# Mutating a minibinder against a GIY-YIG nuclease family protein

Our target is a GIY-YIG nuclease family protein from Streptomyces.

Target sequence: MYVLEIAGPNPRVKIGRTQNLWKRIDQHLREMNRYQYGLVNAHLTEPLPDERALKRAEVQAHAWMARYYQPITREEYAHADYEFAVTCANAAAGLRLTRPIRKQPPPA

Starting binder: QSSSDFYDLDFTFYYDDGDGDVRGIRITFRSDDESKTINISESSTDEEIDRFFRYMREQGLSPRKRRYWRRVVREARRFLRRLRRRRRRRRRRQ

This is the structural model for those sequences.
């Protein structure tokens, strides 16, 4: 799971998943350059054992983010704090993958 | 427990003032109580990367993560080299 800090006219944070980080980052940078956006920081969580675990972690991270920030898309949050997003991603991926946290909504 | 194994990677992107392209990536490996950093550019050598991962082995990075993250670092360099090729093609098209 990865987190992107995006600067530009409408700053945002993106949380996504990929099997190939640098291919995905290259795609994002080409798109950002067309719209005057730039990539400041990125974060890569600990590797997850399989795609199901990765999907579940991404859903959980987005559920936490949506409690505090306005989503622009399903994966992007307007003016969100990058370090908070990194914390959400790491918690969802590395340390809390065995079951959902009780106060979190069920996965979609 | 001997393993303050490193569990994630942070990337900071450095841009050239002239053309606005990414020219460098600082890669930070984090554990519970410390962090280790390598700066990657298009000119980074295999020797520099290999030396860093030998050092990381001594710092407790597990063999599985060492193999996986060495690939991530080498791919970061490949990405920067791809950007250099794109810059060179753009200049020729003008």
């Amino acid at each position: 799971m990865y987190v992107l800090e995006i600067a530009g006219p409408n700053p945002r944070v993106k949380i996504g998943r990929t099997q190939n980080l640098w291919k995905r980052i290259d795609q994002h940078l080409r798109e950002m350059n067309r719209y005057q956006y730039g990539l400041v920081n990125a974060h890569l969580t600990e590797p997850l054992p399989d795609e199901r675990a990765l999907k579940r972690a991404e859903v959980q991270a987005h559920a936490w983010m949506a409690r505090y920030y306005q989503p622009i898309t399903r994966e992007e949050y307007a003016h969100a704090d990058y370090e908070f997003a990194v914390t959400c991603a790491n918690a969802a991926a590395g340390l809390r993958l065995t079951r959902p946290i009780r106060k979190q909504p069920p996965p979609a | 427990q001997s393993s303050s194994d490193f569990y994630d990677l942070d990337f900071t992107f450095y841009y050239d003032d002239g053309d606005g392209d990414v020219r460098g990536i600082r890669i930070t490996f984090r554990s519970d109580d410390e962090s280790k950093t390598i700066n990657i550019s298009e000119s980074s050598t295999d020797e520099e990367i290999d030396r860093f991962f030998r050092y990381m082995r001594e710092q407790g990075l597990s063999p599985r993560k060492r193999r996986y993250w060495r690939r991530v670092v080498r791919e970061a360099r490949r990405f920067l080299r791809r950007l250099r090729r794109r810059r060179r093609r753009r200049r020729r098209r003008q």

Every structure and binding outcome we discuss is a computer prediction, and none has been measured.

## 1. Phe13Tyr + Arg86Lys

We begin in the binder's first strand, where Phe13 lies against target Trp22, Ile25, Leu39, Asn41 and Ala42 and pairs its backbone with Val40. Binder Arg86, in the second helix, forms a salt bridge with target Asp26, close to Arg30.

This variant ranks far worse than the start, which remains our template, the best design so far. No reliable pose emerges. Perhaps the greasy site resists a hydroxyl, but we cannot separate the mutations.

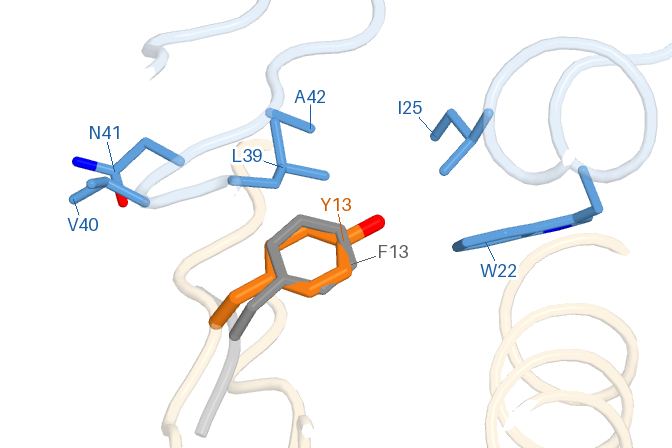
Phe13Tyr, with the old side chain gray, the new one orange, and target residues including Trp22, Ile25 and Leu39 blue. Dashes in these pictures mark polar contacts in a single prediction; some don't hold up in repeat predictions, and the text doesn't count them.

## 2. Tyr15Phe + Ala76Trp

Further along the strand, binder Tyr15 rests on target Leu39 and hydrogen-bonds to its backbone. From the helix, Ala76 touches target Trp22.

We expect a much weaker binder. Both new residues keep their partners, but the hydroxyl's bond disappears, the pose shifts, and backbone bonds to target Val40, His43 and Glu46 break. The bulky tryptophan may pry the strand away.

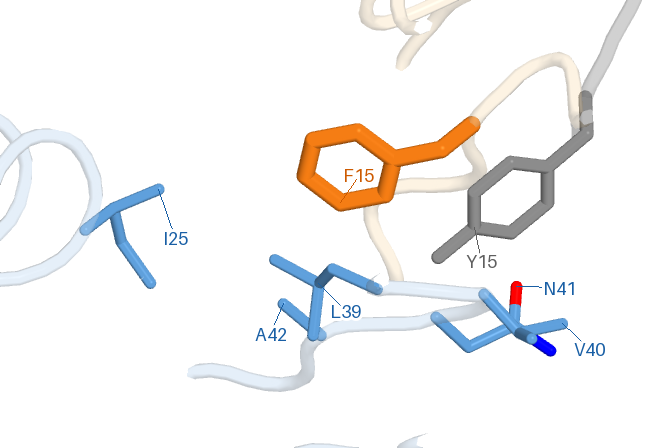
Tyr15Phe near target Leu39 and Val40, with the old binder laid onto the new pose.

## 3. Phe6Arg + Asp8Asn

Now take the strand's other end. Binder Phe6, in a loop, has no steady partner, while Asp8 touches target His43 and Thr45 and hydrogen-bonds to Asn90.

The pair ranks better and becomes the template. Arg6 forms a salt bridge with target Glu46, and Asn8 bonds to that residue's backbone while keeping Asn90, although neighboring backbone bonds are lost. Less negative charge near Glu46 plausibly helps.

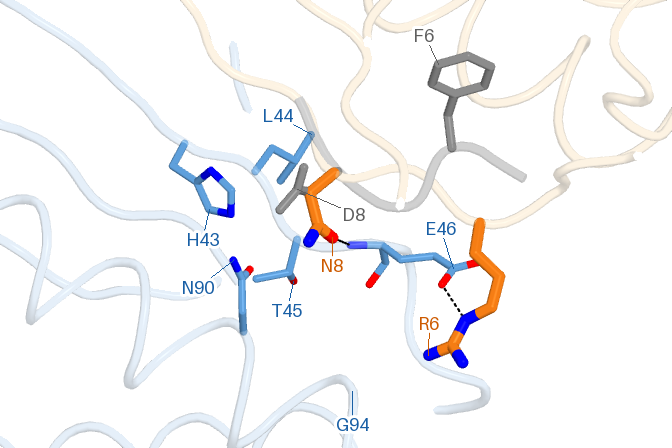
Phe6Arg + Asp8Asn beside target His43, Glu46 and Asn90.

## 4. Asp10Asn + Phe13Lys

In mid-strand, binder Asp10 hydrogen-bonds to target His43, and Phe13 covers the patch around target Trp22 and Leu39.

This combination is computed to be unfavorable. In a shifted pose, Asn10 bonds to target Tyr82, and Lys13 holds only Leu39, giving up the Val40 pairing. Lysine probably replaces the ring's broad nonpolar surface poorly.

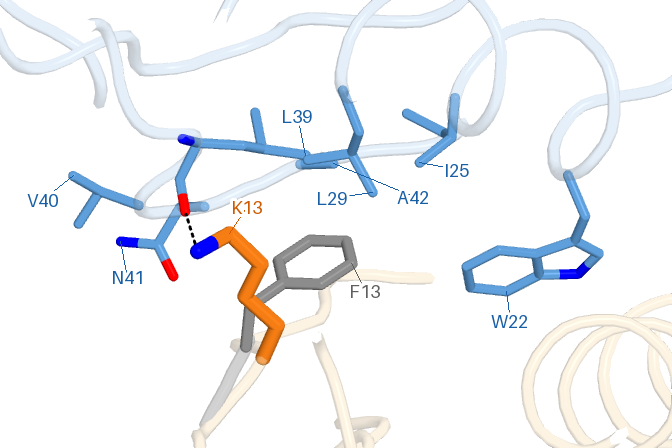
Phe13Lys with target Trp22, Leu39 and Val40.

## 5. Asn8His + Tyr15Val

These binder positions bracket the paired strand: Asn8 bonds to target Glu46 and Asn90, and Tyr15 to Leu39.

The variant ranks worse. His8 leans on target His43, Thr45 and Asn90 without those hydrogen bonds, and Val15 makes no lasting contact. Both ends seem to loosen.

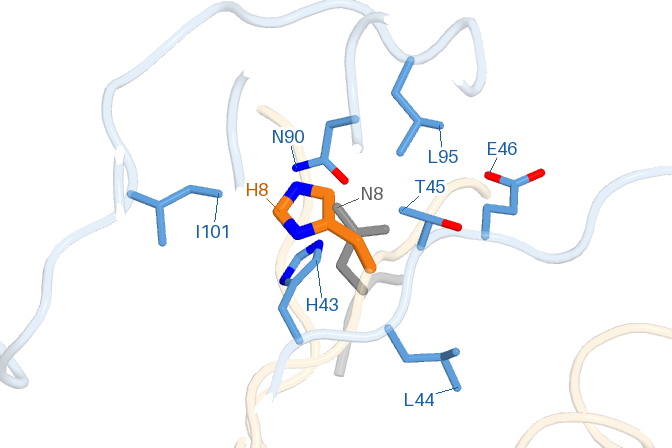
Asn8His with target His43, Thr45 and Asn90.

## 6. Asn8Thr + Tyr15Phe

Again we replace binder Asn8 and Tyr15, with their bonds to target Glu46, Asn90 and Leu39.

The result is expected to be a far weaker binder. Thr8 merely touches target His43 and Thr45, Phe15 grazes Leu39, and binder Phe13 loses its backbone pairing. A ring at 15 may need its hydroxyl to secure the strand.

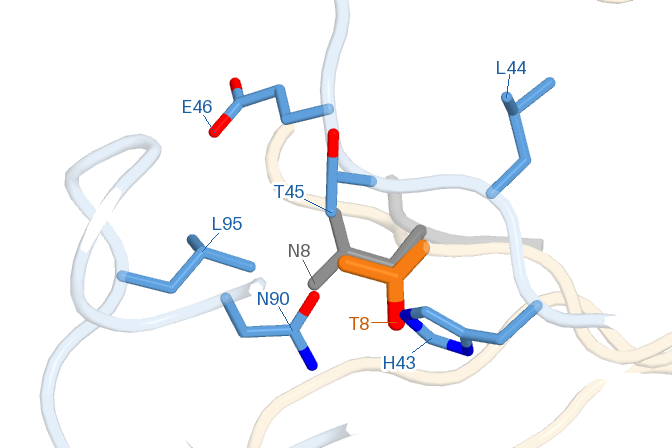
Asn8Thr beside target His43, Thr45 and Glu46.

## 7. Phe11Val + Phe13Asp

Binder Phe11 sits among target Leu21, Trp22, Ala42 and Leu44, pairing its backbone with Ala42. Phe13 covers the adjoining patch.

Together the mutations are computed to be highly unfavorable. Val11 only brushes target Ala42, Asp13 scarcely reaches Asn41, and both backbone pairings vanish. We have probably hollowed out the interface's hydrophobic center.

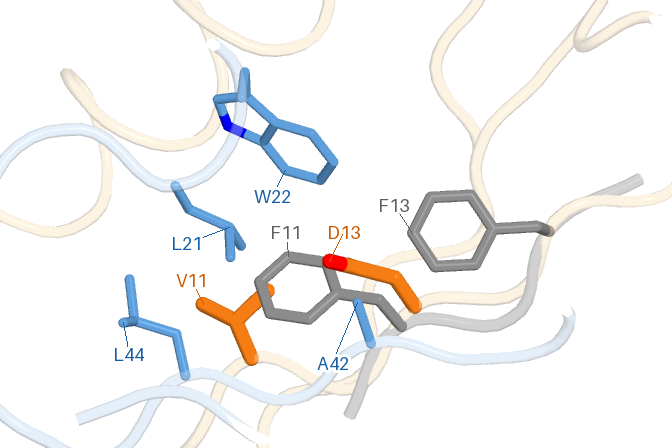
Phe11Val + Phe13Asp with target Leu21, Trp22, Ala42 and Leu44, the old binder laid onto the new pose.

## 8. Asp10Ile + Val72Ile

Binder Asp10 bonds to target His43, while in the helix, the backbone of Val72 bonds to target Trp22.

This one ranks worse. Ile10 meets target Asn41, and Ile72 keeps its bond and touches Leu44. The His43 bond goes, as do the bonds from binder Arg6 and Asn8 to target Glu46, and the added packing apparently cannot compensate.

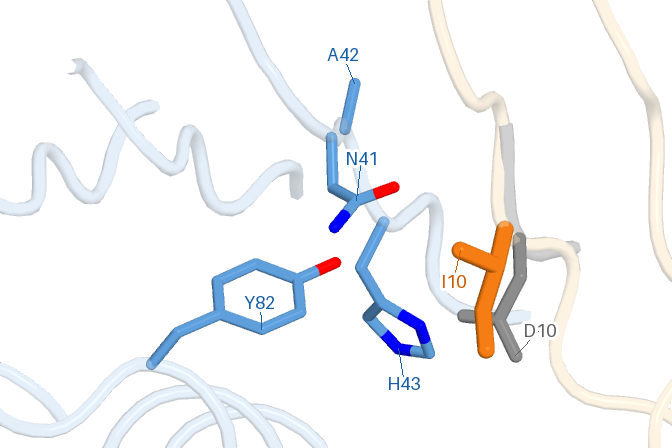
Asp10Ile near target Asn41, His43 and Tyr82.

## 9. Leu9Phe + Phe13Val

Both binder residues pair backbones with the target, Leu9 with Leu44 and Phe13 with Val40.

Here we expect a much weaker binder. Phe9 bonds to target His43 instead. Val13 keeps its pairing and touches target Trp22 and Leu39, but leaves Asn41 and Ala42. Disturbed pairing and thinner packing may both contribute.

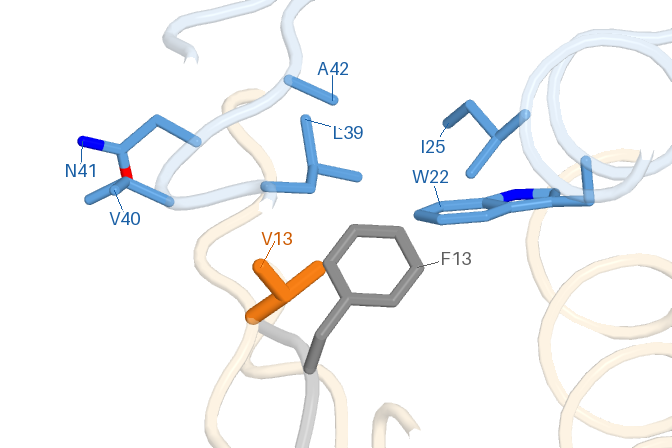
Phe13Val among target Trp22, Leu39 and Val40.

## 10. Ile25Arg + Ala76Val

The binder's own Ile25, in its second strand, joins Ala76 against target Trp22.

The variant ranks far worse, and it cannot be placed confidently on the target. With no contacts to read, we can only suspect that charge or crowding beside the tryptophan is responsible.

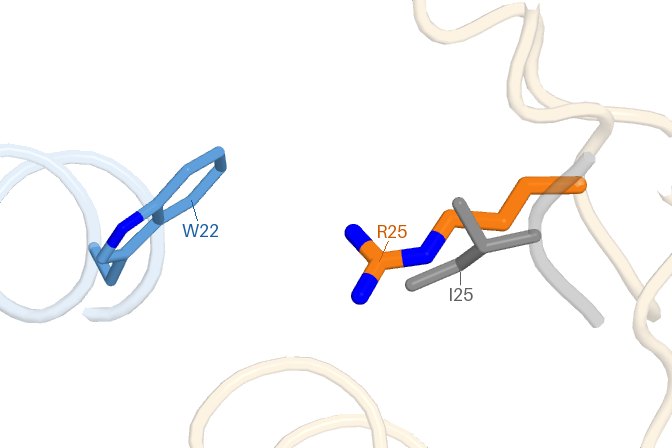
Binder Ile25Arg beside target Trp22.

## 11. Tyr7Lys + Glu75Asp

At the first strand's start, binder Tyr7 grazes target Glu46. In the helix, Glu75 lies against target Trp22.

This is expected to be a stronger binder, so both mutations join the template. Lys7 settles against Glu46, Asp75 stays on Trp22, and binder Phe13 and Val22 gain contact with target Ile25 and Leu29, respectively. Notice that binder Arg6 loses its salt bridge and Asn8 its hydrogen bonds, so local charge may matter more than those particular links.

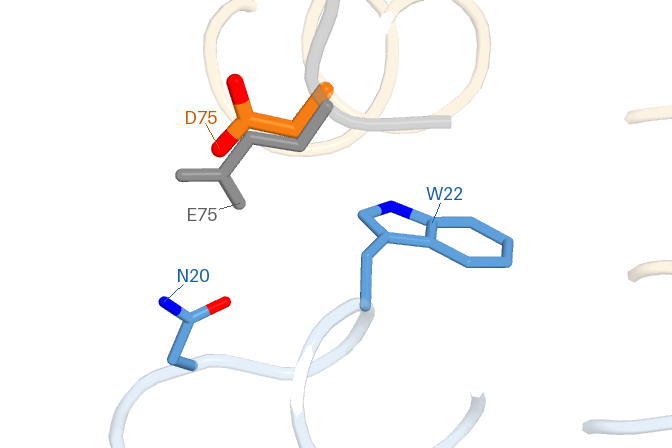
Glu75Asp beside target Asn20 and Trp22.

## 12. Arg6Lys + Ile25Asp

Binder Arg6 now rests on target Asn90, and binder Ile25 on target Trp22.

The change is computed to be strongly unfavorable. Neither new residue holds a contact, the binder shifts, and pairing with target Ala42 and Leu44 breaks. A carboxylate at a nonpolar site seems the likelier culprit.

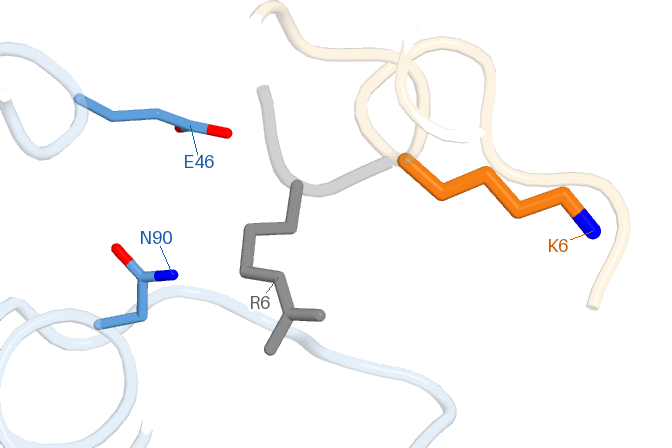
Arg6Lys near target Glu46 and Asn90.

## 13. Asp10Ser + Thr12Arg

On the binder strand's polar face, Asp10 and Thr12 hydrogen-bond to target His43 and Asn41, respectively.

The ranking is essentially unchanged, and we keep the template. Ser10 preserves the His43 bond, while Arg12 skims target Val40 and Asn41. This suggests that hydrogen bonding matters more than charge at position 10.

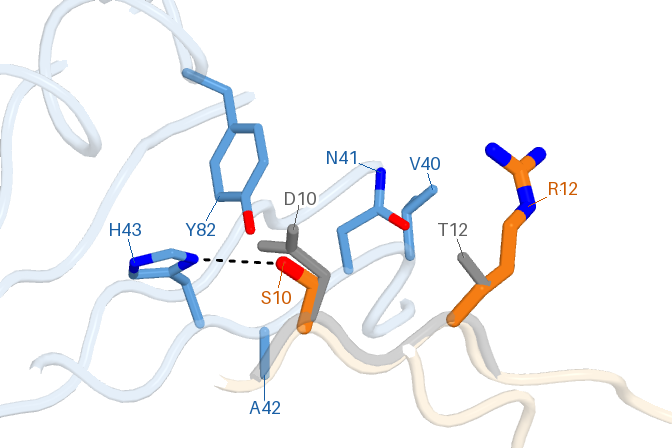
Asp10Ser + Thr12Arg with target Val40, Asn41 and His43.

## 14. Phe11Asn + Tyr15Gly

Recall that binder Phe11 nestles among target Leu21, Trp22 and Leu44, while Tyr15 holds Leu39.

This pair ranks far worse, with no dependable pose. Removing both rings presumably leaves too little to seat the strand.

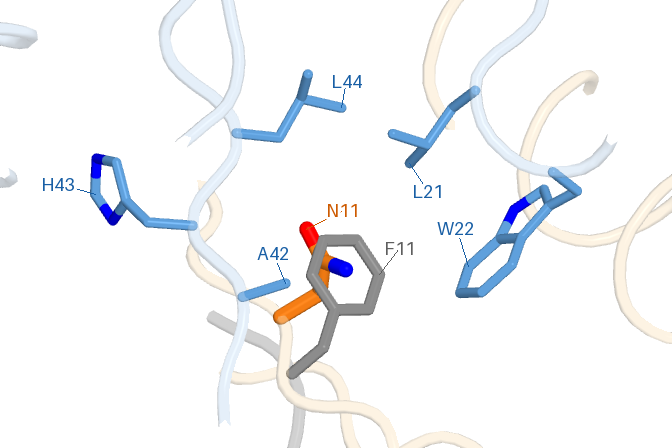
Phe11Asn near target Leu21, Trp22 and Leu44, with the variant laid onto the earlier design's pose.

## 15. Leu9Ile + Arg82Ile

Binder Leu9 pairs with target Leu44, and Arg82, in the helix, forms a salt bridge with target Asp26.

A much weaker binder is expected. Ile9 keeps the pairing and lies against Leu44, which binder Phe11 no longer touches. Ile82 finds no partner, so the lost salt bridge is a plausible cause, alongside the altered packing.

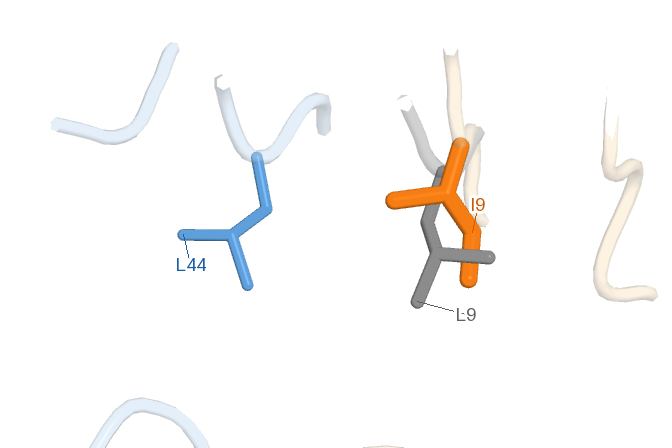
Leu9Ile beside target Leu44.

## 16. Tyr15Met + Ile25Leu

Binder Tyr15 bonds to the backbone of target Leu39, and binder Ile25 touches target Trp22.

These mutations are computed to be very unfavorable. Leu25 still meets Trp22, and Met15 touches target Leu39 and Val40 without the hydrogen bond. The distant pairing with target Leu44 also goes, so losing the hydroxyl may unsettle the strand.

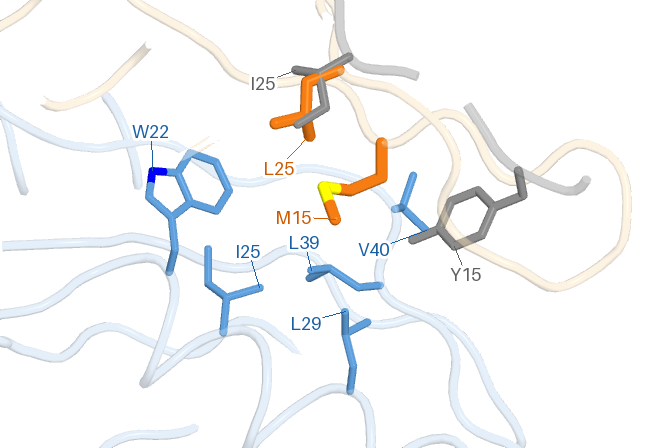
Tyr15Met + Ile25Leu with target Trp22, Leu39 and Val40, the old binder laid onto the new pose.

## What this target wants

Our best-ranked design is variant 11, carrying Phe6Arg + Tyr7Lys + Asp8Asn + Glu75Asp.

Final binder: QSSSDRKNLDFTFYYDDGDGDVRGIRITFRSDDESKTINISESSTDEEIDRFFRYMREQGLSPRKRRYWRRVVRDARRFLRRLRRRRRRRRRRQ

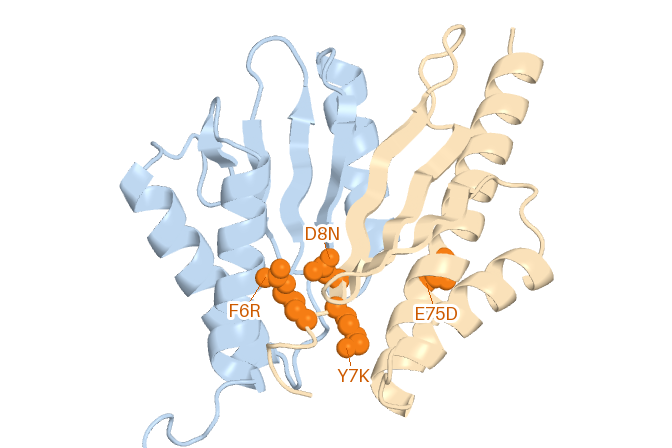
The final complex, with the target pale blue, the binder pale orange, and side chains that differ from the start as orange spheres.

Because mutations come in pairs, our lessons about single positions are inferences. The predictions favor a binder strand paired with target Val40, Ala42 and Leu44, with phenylalanines at 11 and 13 covering the hydrophobic patch and tyrosine at 15 bonding to target Leu39. Around target Trp22, they favor isoleucine at binder position 25 and a small alanine at 76, with arginines at 82 and 86 facing target Asp26.

They also favor positive side chains at binder positions 6 and 7, near target Glu46, asparagine at 8, and a small hydrogen-bonding residue at 10, while 12 appears tolerant. They argue against shrinking the central rings or making them polar, dropping the hydroxyl at 15, and putting charge at 25 or bulk at 76.